Scientist: The target is a bacterial enamine/imine deaminase, and the binder is an antibody Fv with a heavy and a light chain, each numbered sequentially as shown.

Target sequence: MLRALNPASVPASPFYAQGIEVTEPQRLVFVSGQVGVDSQGRTAEGIAAQAAQAVANLGAVLAEAGLGPESITKITIYLTDPANVEPFMAAAGPTLPPDPPATTLLIVQGLAAPDLLVEIEAIAVG

Starting design: VH: QVQLVQSGSEVKKPGASVTVSCKASGYNSNNYLIHWVRQAPGQGLEWIGWIFMGDKSKNYGQKFEDRVSMTRETSISTAYMELRSLRSDDTAVYYCLTVIFDEGLYFDYWGQGTLVTVSS VL: DIQMTQSPSTLSASVGDRVTITCRASQTVYWLLAWYQQKPGKAPNILIYKAKMLANGVPARFSGGGSGTEFTLTISGLQPDDFATYYCQQGYQLPITFGQGTKVEIK

Structure prediction before any mutation:
Amino acid sequence: MLRALNPASVPASPFYAQGIEVTEPQRLVFVSGQVGVDSQGRTAEGIAAQAAQAVANLGAVLAEAGLGPESITKITIYLTDPANVEPFMAAAGPTLPPDPPATTLLIVQGLAAPDLLVEIEAIAVG
Amino acid sequence: QVQLVQSGSEVKKPGASVTVSCKASGYNSNNYLIHWVRQAPGQGLEWIGWIFMGDKSKNYGQKFEDRVSMTRETSISTAYMELRSLRSDDTAVYYCLTVIFDEGLYFDYWGQGTLVTVSS
Amino acid sequence: DIQMTQSPSTLSASVGDRVTITCRASQTVYWLLAWYQQKPGKAPNILIYKAKMLANGVPARFSGGGSGTEFTLTISGLQPDDFATYYCQQGYQLPITFGQGTKVEIK
Repeated sequence: MLRALNPASVPASPFYAQGIEVTEPQRLVFVSGQVGVDSQGRTAEGIAAQAAQAVANLGAVLAEAGLGPESITKITIYLTDPANVEPFMAAAGPTLPPDPPATTLLIVQGLAAPDLLVEIEAIAVG
Repeated sequence: QVQLVQSGSEVKKPGASVTVSCKASGYNSNNYLIHWVRQAPGQGLEWIGWIFMGDKSKNYGQKFEDRVSMTRETSISTAYMELRSLRSDDTAVYYCLTVIFDEGLYFDYWGQGTLVTVSS
Repeated sequence: DIQMTQSPSTLSASVGDRVTITCRASQTVYWLLAWYQQKPGKAPNILIYKAKMLANGVPARFSGGGSGTEFTLTISGLQPDDFATYYCQQGYQLPITFGQGTKVEIK
């Protein structure tokens, strides 16, 4: 069972919950960071295309466990450039669930390869 | 207020190419997608692909991947869709549209449509 | 590709009626379902996004329901302006796909 934790003393956000409480999960699924690389090893060009590919890859990993995006409790987003925050939100925002997960977004010095702009990792429960 | 204005109707012969333009106004950022969708006469809607106005990001539907090119000119806020090797079954109204997610609010804007007729 | 199937294909109704249009997806699209209205000679216009959210400026007589593979659009108290064709659209998986449409006609 999942419960969003949004205390009145902490500013609300339409983009994420302040916390997600999990009680009596059957499974915990830890998803490695997903990047904008397709099954043929091609890196998508641009932040919006890499974000779309990374989200699709995340969905595919969850599907191996028979889980969908509603099972996600925590997402961590890594971007390599603060200028990409607004473009990333424009590309990904329209697909956000009505009850969003707990979320951390960070700007990092770089990812595993220089052409990677975004990486998304997640924790899901079944 | 965002508005999308498309180029005028076109008549083409089989084997030719067509380019439809879509000019956006009323939004002061390049952080939006332009989707292209078509509707054959008396038929439903078919998605072609999208282009992001902020960088080189784009995605084409597999059906169109070999025949479509989408480009942008950010200085005039205009997206372009080129469809090559036209056939009679490419006759349709072609629409551009954008979805804008601003301050947690969802907006959907469509161009007026461009009729492309492919006939001998 | 995710196939979207609407029912009915055509619906005859009178002003004041409550009508319901159903959309079924061939696999789950979770909440990523939109409803559009299209009048002859015009571009579509969004009514509902994320299955249940009313788009800005859309009258409250429109409502969306469902999730996963089964979705509904309900018009409570049909008005003359509501005689149009309605499409559902999934945005979960590329290619984006639409239902075949439901024409709502005056009885």

Colleague: Every structure and outcome we discuss is computed: it reflects how a structure prediction model sees the interface, not a laboratory measurement.

Scientist: Then take heavy D55Y + F101Y + G104P, one mutation in CDR-H2 and two in CDR-H3. Is the combination tolerated without loss of affinity?

Colleague: No, a large loss of affinity is predicted, so the starting design remains the working design. Before the change, heavy Asp55 packs against the target's Gly46 and hydrogen-bonds to the backbone of Ile47. Heavy Phe101 sits against the target's Phe15, Gly93 and Pro94, while heavy Gly104 only grazes Pro14 and Phe15. Afterward, the model cannot place any of the three new residues with confidence. Tyr55 lacks the negative charge of Asp55, which may matter, but the three mutations can't be separated here.

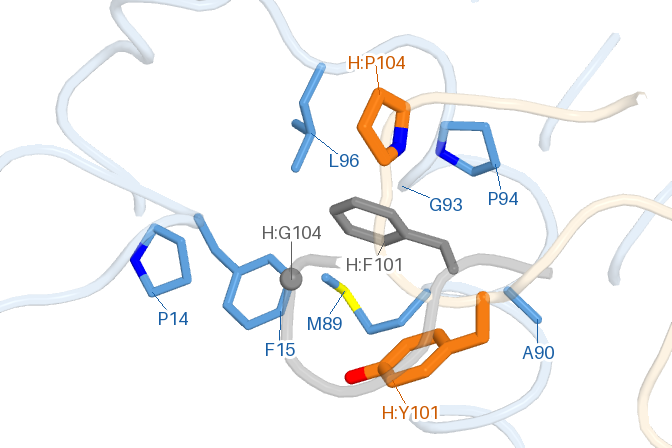
Heavy F101Y and G104P laid onto the earlier design's pose, with old side chains gray, new ones orange, and target residues, including Phe15, Gly93 and Pro94, blue. The close-ups each come from a single predicted structure, whose polar contacts are dashed; only those that persist from model to model count as bonds in the text.

Scientist: Next, heavy E103D, also in CDR-H3. If it were adopted, would it be worth keeping for binding purposes?

Colleague: Not especially; predicted binding barely changes, and the working design stays as it is. Glu103 has no steady contact with the target, and Asp103 makes only a slight one with Pro14 and Phe15. The negative charge is kept on a shorter side chain, so a small effect seems reasonable.

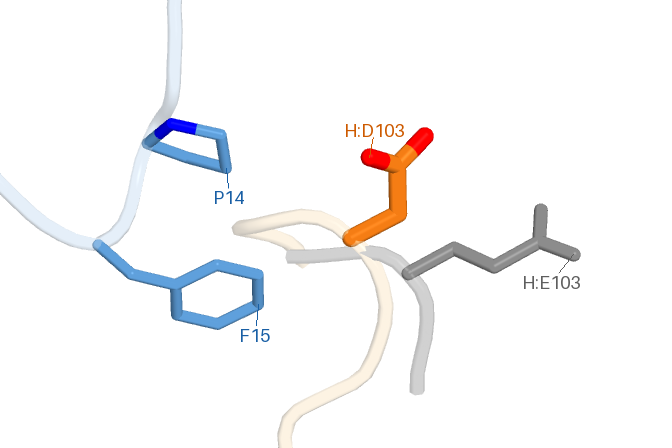
Heavy E103D, with target residues Pro14 and Phe15.

Scientist: What about heavy Y106I, further along CDR-H3? Does this variant still hold onto the target as well as before?

Colleague: Yes, and even better, by prediction. Y106I is carried forward into the working design. Tyr106 just brushes the target's Pro94, whereas Ile106 packs against it. A greasy side chain next to proline plausibly suits this spot. There is a cost elsewhere: light Trp31 loses its hydrogen bond to the backbone of Leu96. As the only mutation made, Y106I does earn the credit.

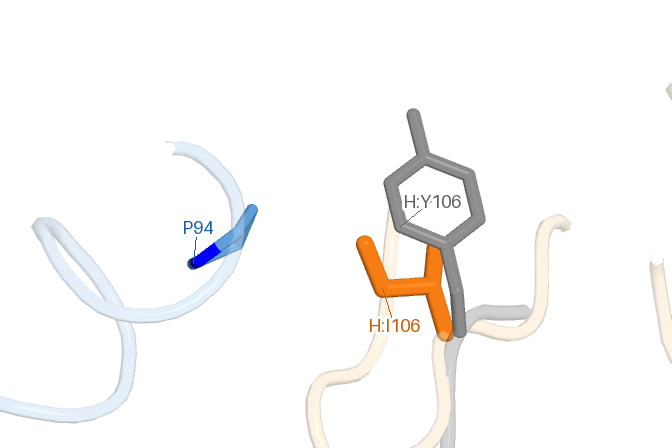
Heavy Y106I, with target residue Pro94.

Scientist: Now heavy E103D + heavy F107Y + light W31Y, the last of these in CDR-L1. What would you expect if they were applied together and then tested against the target?

Colleague: Expect stronger binding, probably, according to the model. All three enter the working design. Light Tyr31 keeps its packing on Pro69, Leu96, Pro97 and Pro98 and its hydrogen bond to the backbone of Thr95, but gives up Glu70. Meanwhile, heavy Asn31 gains a hydrogen bond to Glu86, and light Tyr30 now packs on Leu67. Heavy Asp103 touches the target only lightly, and residue 107 has no steady contact before or after. E103D alone was roughly neutral in the starting design, but the gain still belongs to the set.

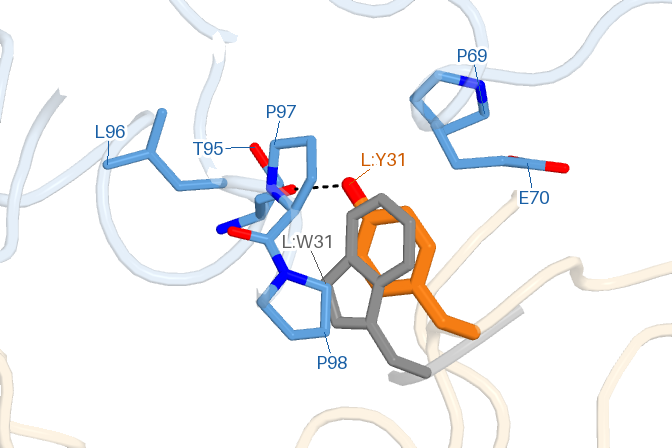
Light W31Y, with target residues including Pro69, Glu70, Thr95 and Pro97.

Scientist: Consider heavy M53L in CDR-H2. Is it tolerated without loss of affinity?

Colleague: Yes, it is tolerated, with predicted affinity about unchanged, so the working design isn't updated. Neither Met53 nor Leu53 has a steady contact with the target. Swapping one nonpolar side chain for another here probably matters little. Nearby, heavy Leu33 picks up packing on Ala91, without a clear benefit.

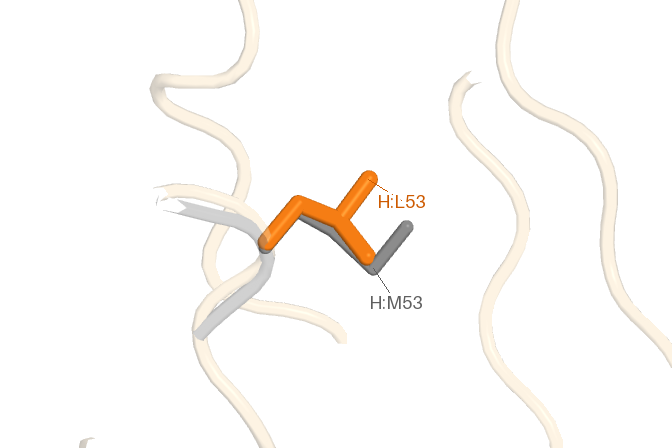
Heavy M53L, with no target residue close enough to be drawn.

Scientist: Try heavy L33S + light Y30L + light Y92S, which touch CDR-H1, CDR-L1 and CDR-L3. If adopted, would they be worth keeping for binding?

Colleague: No, predicted binding declines sharply, and the working design stands. Light Tyr30 hydrogen-bonds to the backbone of Leu67 and packs on Leu67, Gly68 and Pro69; Leu30 retains only Pro69. Leucine can't make that side-chain hydrogen bond, a likely part of the loss. The slight contacts of heavy Leu33 with Ala48 and light Tyr92 with Gly59 also go. Heavy Lys56 gains packing on Glu45, but heavy Ser57 loses its backbone-to-backbone hydrogen bond there. The shares of blame remain unknown.

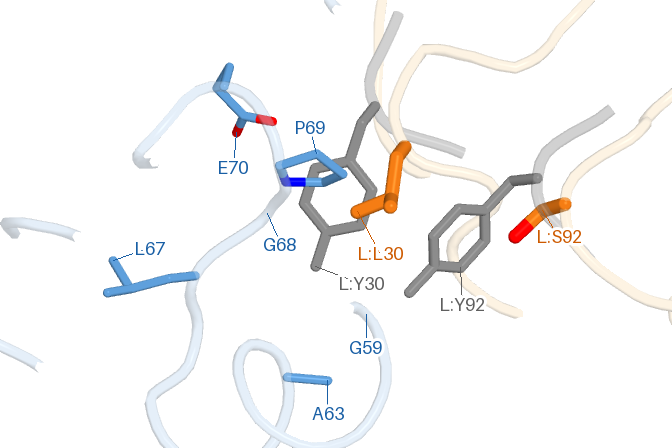
Light Y30L and Y92S, with target residues including Gly59, Leu67, Gly68 and Pro69.

Scientist: Heavy K58A is a single mutation at the edge of CDR-H2. Does this variant still hold onto the target as well as before?

Colleague: No, it is predicted to hold on less well, and it isn't adopted. Lys58 itself only grazes Ala49, and Ala58 has no steady contact. The larger change is at neighboring Ser57, which loses its backbone pairing with Glu45 and its side-chain hydrogen bonds to the backbones of Gly46 and Ala48. Lys58 may therefore matter mainly by supporting Ser57.

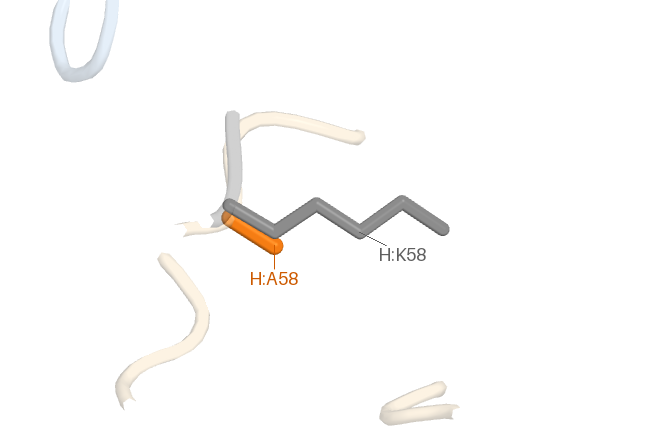
Heavy K58A, with no target residue close enough to be drawn.

Scientist: And heavy F101P + heavy D103Y + light Y30E? What would you expect if they were applied and tested against the target?

Colleague: Expect much weaker binding, likely, on the model's view; the working design is kept. Phe101 packs on Phe15, Gly93 and Pro94, and light Tyr30 holds the Leu67 to Pro69 stretch. None of the three replacements is placed with confidence. Two aromatic rings disappear from contact positions, which could account for much of the drop, though the mutations aren't tested apart.

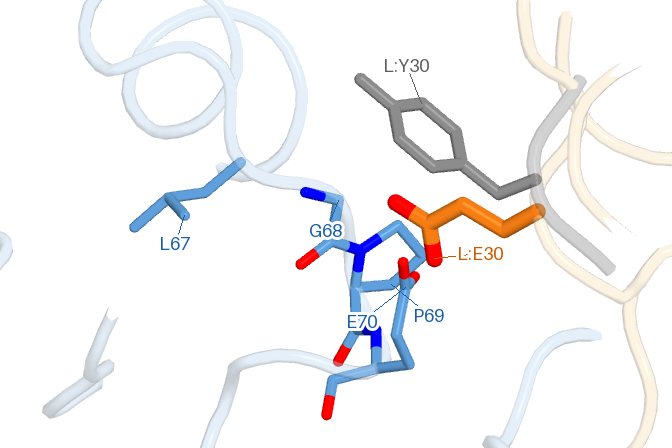
Light Y30E laid onto the earlier design's pose, with target residues Leu67, Gly68, Pro69 and Glu70.

Scientist: Here is heavy F52Y + light Y31W + light Y92N, with F52Y in CDR-H2. Is it tolerated without loss of affinity?

Colleague: No, a large loss of affinity is predicted, and none of it is carried forward. The contacts don't explain why. Heavy Tyr52 still packs on Ala48 and Pro87, as Phe52 does. Light Trp31 even regains Glu70 and a hydrogen bond to the backbone of Leu96. Against that, light Asn92 loses a faint touch on Gly59, light Tyr30 trades packing on Leu67 for Glu70, and heavy Asn31 now bonds to the backbone of Glu86 instead of its side chain.

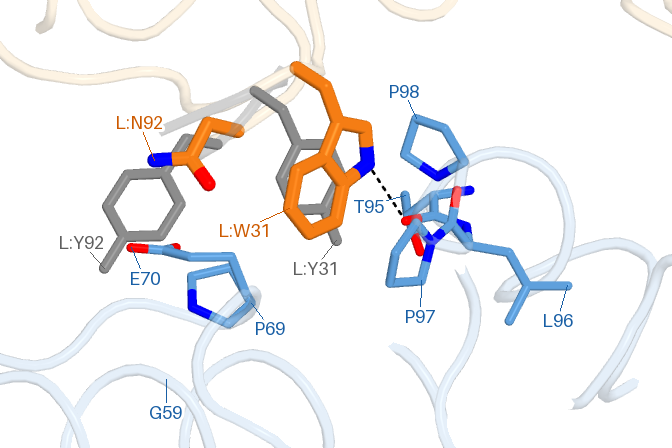
Light Y31W and Y92N, with target residues including Gly59, Glu70, Thr95 and Leu96.

Scientist: Heavy D55N changes one residue in CDR-H2. If adopted, would it be worth keeping for binding purposes?

Colleague: No, predicted binding declines greatly, so Asp55 stays in the working design. Asp55 packs on Gly46 and hydrogen-bonds to the backbone of Ile47, while Asn55 has no confidently modelled position. The two side chains are nearly the same size, so the lost negative charge is the likely issue. This mutation stands alone, so the drop can be assigned to position 55.

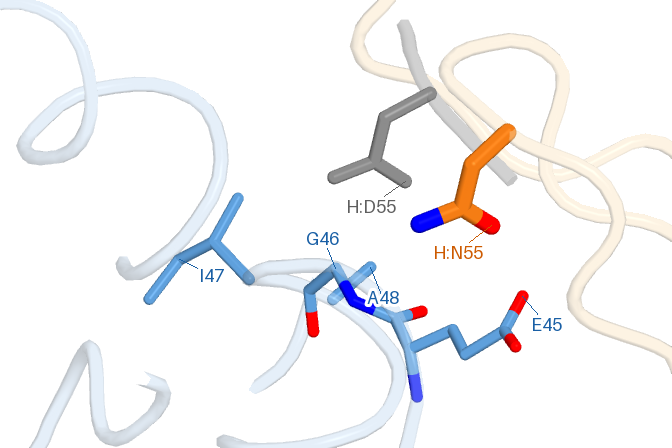
Heavy D55N, with target residues Glu45, Gly46, Ile47 and Ala48.

Scientist: Take heavy K56V + heavy I100L + light I96W, in CDR-H2, CDR-H3 and CDR-L3. Does this variant still hold onto the target as well as before?

Colleague: Yes, and even better, by prediction; all three join the working design. Lys56 barely reaches the target's Glu45, while Val56 packs against it. Heavy Leu33 also gains packing on Ala90, though Ser57 loses its backbone hydrogen bond to Glu45. Heavy residue 100 and light residue 96 have no steady target contact before or after. Val56 shows the clearest direct change, but the contacts don't settle which mutation helps.

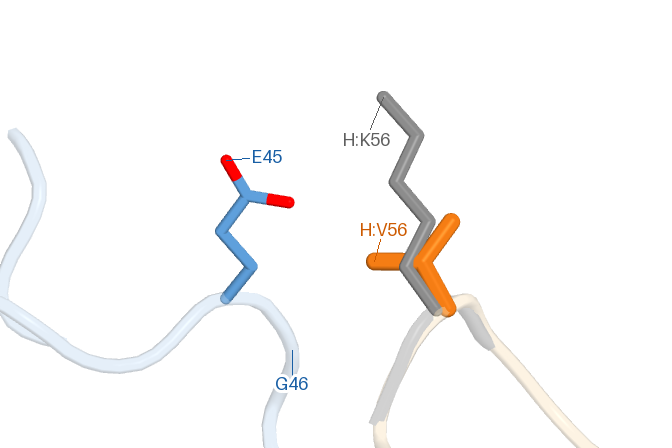
Heavy K56V, with target residues Glu45 and Gly46.

Scientist: Now heavy V99I + light K50I + light M53L, the light-chain pair lying in CDR-L2. What would you expect if they were applied and tested against the target?

Colleague: Expect weaker binding, likely, from the model; the working design is unchanged. Light Lys50 hydrogen-bonds to the backbone of Leu96 and packs on Pro98. Ile50 keeps the packing but has no polar group to make the bond, a plausible contributor. Heavy Val99 and Ile106 both lose their packing on Pro94, and light Met53 loses a faint touch on Pro98. New contacts from light Tyr49 to Pro94 and light Lys52 to Pro98 evidently don't compensate.

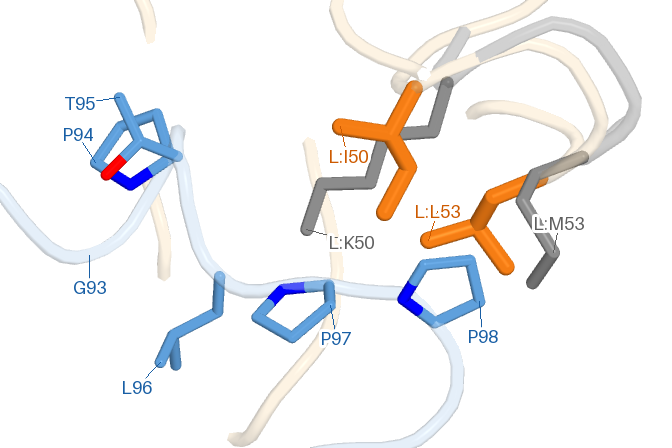
Light K50I and M53L, with target residues including Pro94, Leu96 and Pro98.

Scientist: What about heavy S57E + heavy I106V + light Y31A? Is the set tolerated without loss of affinity?

Colleague: No, a large loss of affinity is predicted, and the set is dropped. Ser57's side chain hydrogen-bonds along the target backbone from Glu45 to Ala49, and light Tyr31 packs across Pro69, Glu70 and Leu96 to Pro98. None of the replacements gets a confident placement. Glu57 is bulkier and brings a negative charge near the target's Glu45, which may hurt. I106V can't be judged from this combination.

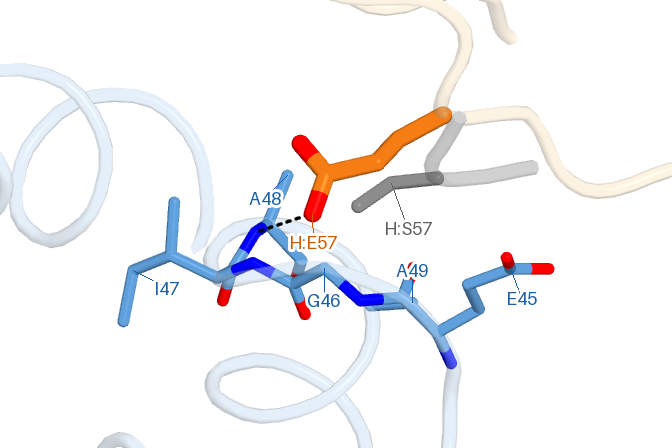
Heavy S57E, with target residues Glu45, Gly46, Ile47, Ala48 and Ala49.

Scientist: Heavy V56I + S57G + I106Y revisits two of those positions. If adopted, would it be worth keeping for binding?

Colleague: No, predicted binding declines, and the working design holds. Ile56 still packs on Glu45, like Val56. Gly57, however, has no side chain to hydrogen-bond with, and only grazes Glu45. Tyr106 slips back to a light touch on Pro94. Asp55 also loses its contacts with Gly46 and Ile47, and Phe101 its packing on Met89. Light Met53 gains packing on Pro98. Again, the effects are shared.

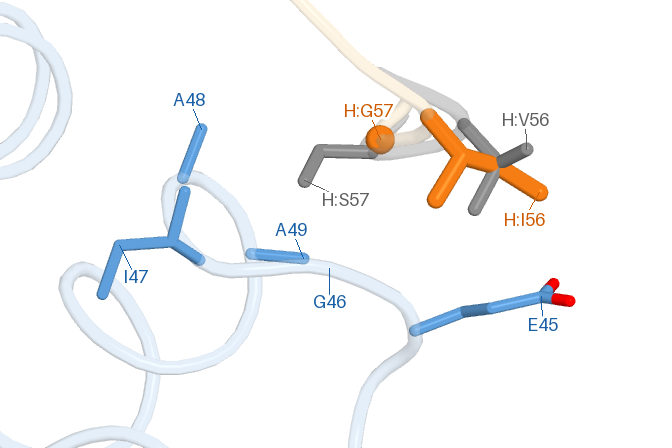
Heavy S57G and V56I, with target residues Glu45, Gly46, Ile47, Ala48 and Ala49.

Scientist: Heavy Y32R puts a positive charge in CDR-H1. Does this variant still hold onto the target as well as before?

Colleague: No, it is predicted to hold on less well, and Tyr32 stays. Tyr32 has no steady target contact; Arg32 lightly touches Glu86 and Ala90. Opposite charges near Glu86 might sound helpful, but the contact is slight, and neighboring Leu33 loses its packing on Ala90. That loss may outweigh the gain.

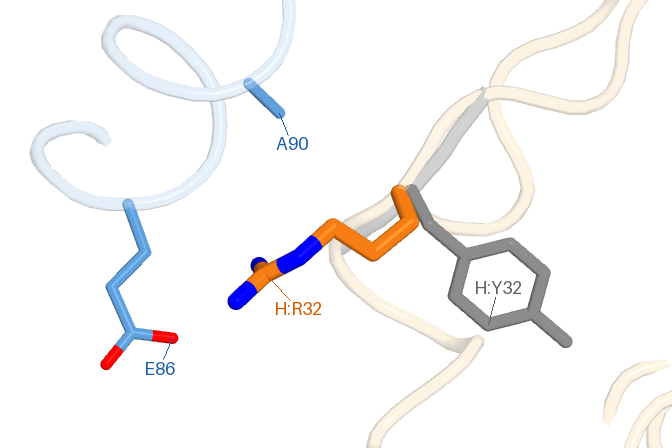
Heavy Y32R, with target residues Glu86 and Ala90.

Scientist: Which design is best overall, then?

Colleague: The working design carrying heavy K56V + I100L + E103D + Y106I + F107Y and light W31Y + I96W. Its predicted binding is far better than the starting design's, and its interface is modelled with confidence.

Final design: VH: QVQLVQSGSEVKKPGASVTVSCKASGYNSNNYLIHWVRQAPGQGLEWIGWIFMGDVSKNYGQKFEDRVSMTRETSISTAYMELRSLRSDDTAVYYCLTVLFDDGLIYDYWGQGTLVTVSS VL: DIQMTQSPSTLSASVGDRVTITCRASQTVYYLLAWYQQKPGKAPNILIYKAKMLANGVPARFSGGGSGTEFTLTISGLQPDDFATYYCQQGYQLPWTFGQGTKVEIK

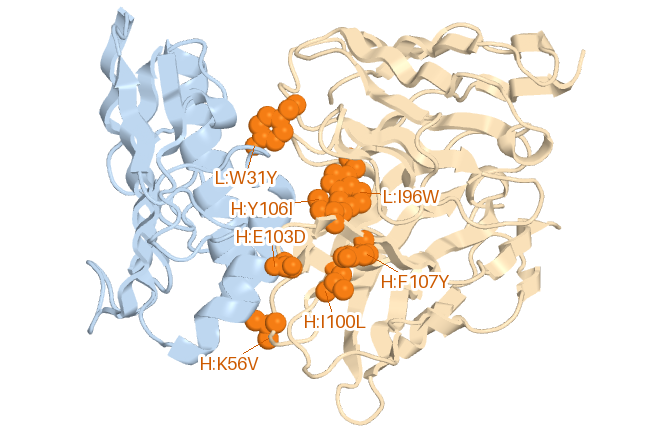
The whole final complex, with the target pale blue, the binder pale orange, and side chains that differ from the start shown as orange spheres.

Scientist: What does this target want from a binder?

Colleague: For the Glu45 to Ala49 stretch, the predictions favor heavy Asp55, whose charge looks hard to replace, and a small hydrogen-bonding residue, Ser57. Both replacements at 57 come in losing sets, so that lesson is less certain. Val56 beside them looks promising, and Lys58 is best kept.

Around Phe15 and Pro94, they favor Phe101 and a nonpolar Ile106. Tyrosine or proline at 101 appears only in losing sets.

On the light chain, they favor Tyr30 for Leu67 to Pro69, Tyr31 for the proline-rich surface through Pro98, and Lys50 for the backbone of Leu96. The evidence at all three comes from combined mutations. Heavy Trp50 and light Leu32 also make contacts, on Ala48 and Ala49 and on Thr95, but neither is varied.

What to avoid, on these predictions, is removing Asp55's charge, trading contact-making aromatics for small or charged residues, and counting contacts alone: the F52Y set keeps most of its contacts and still falls far behind.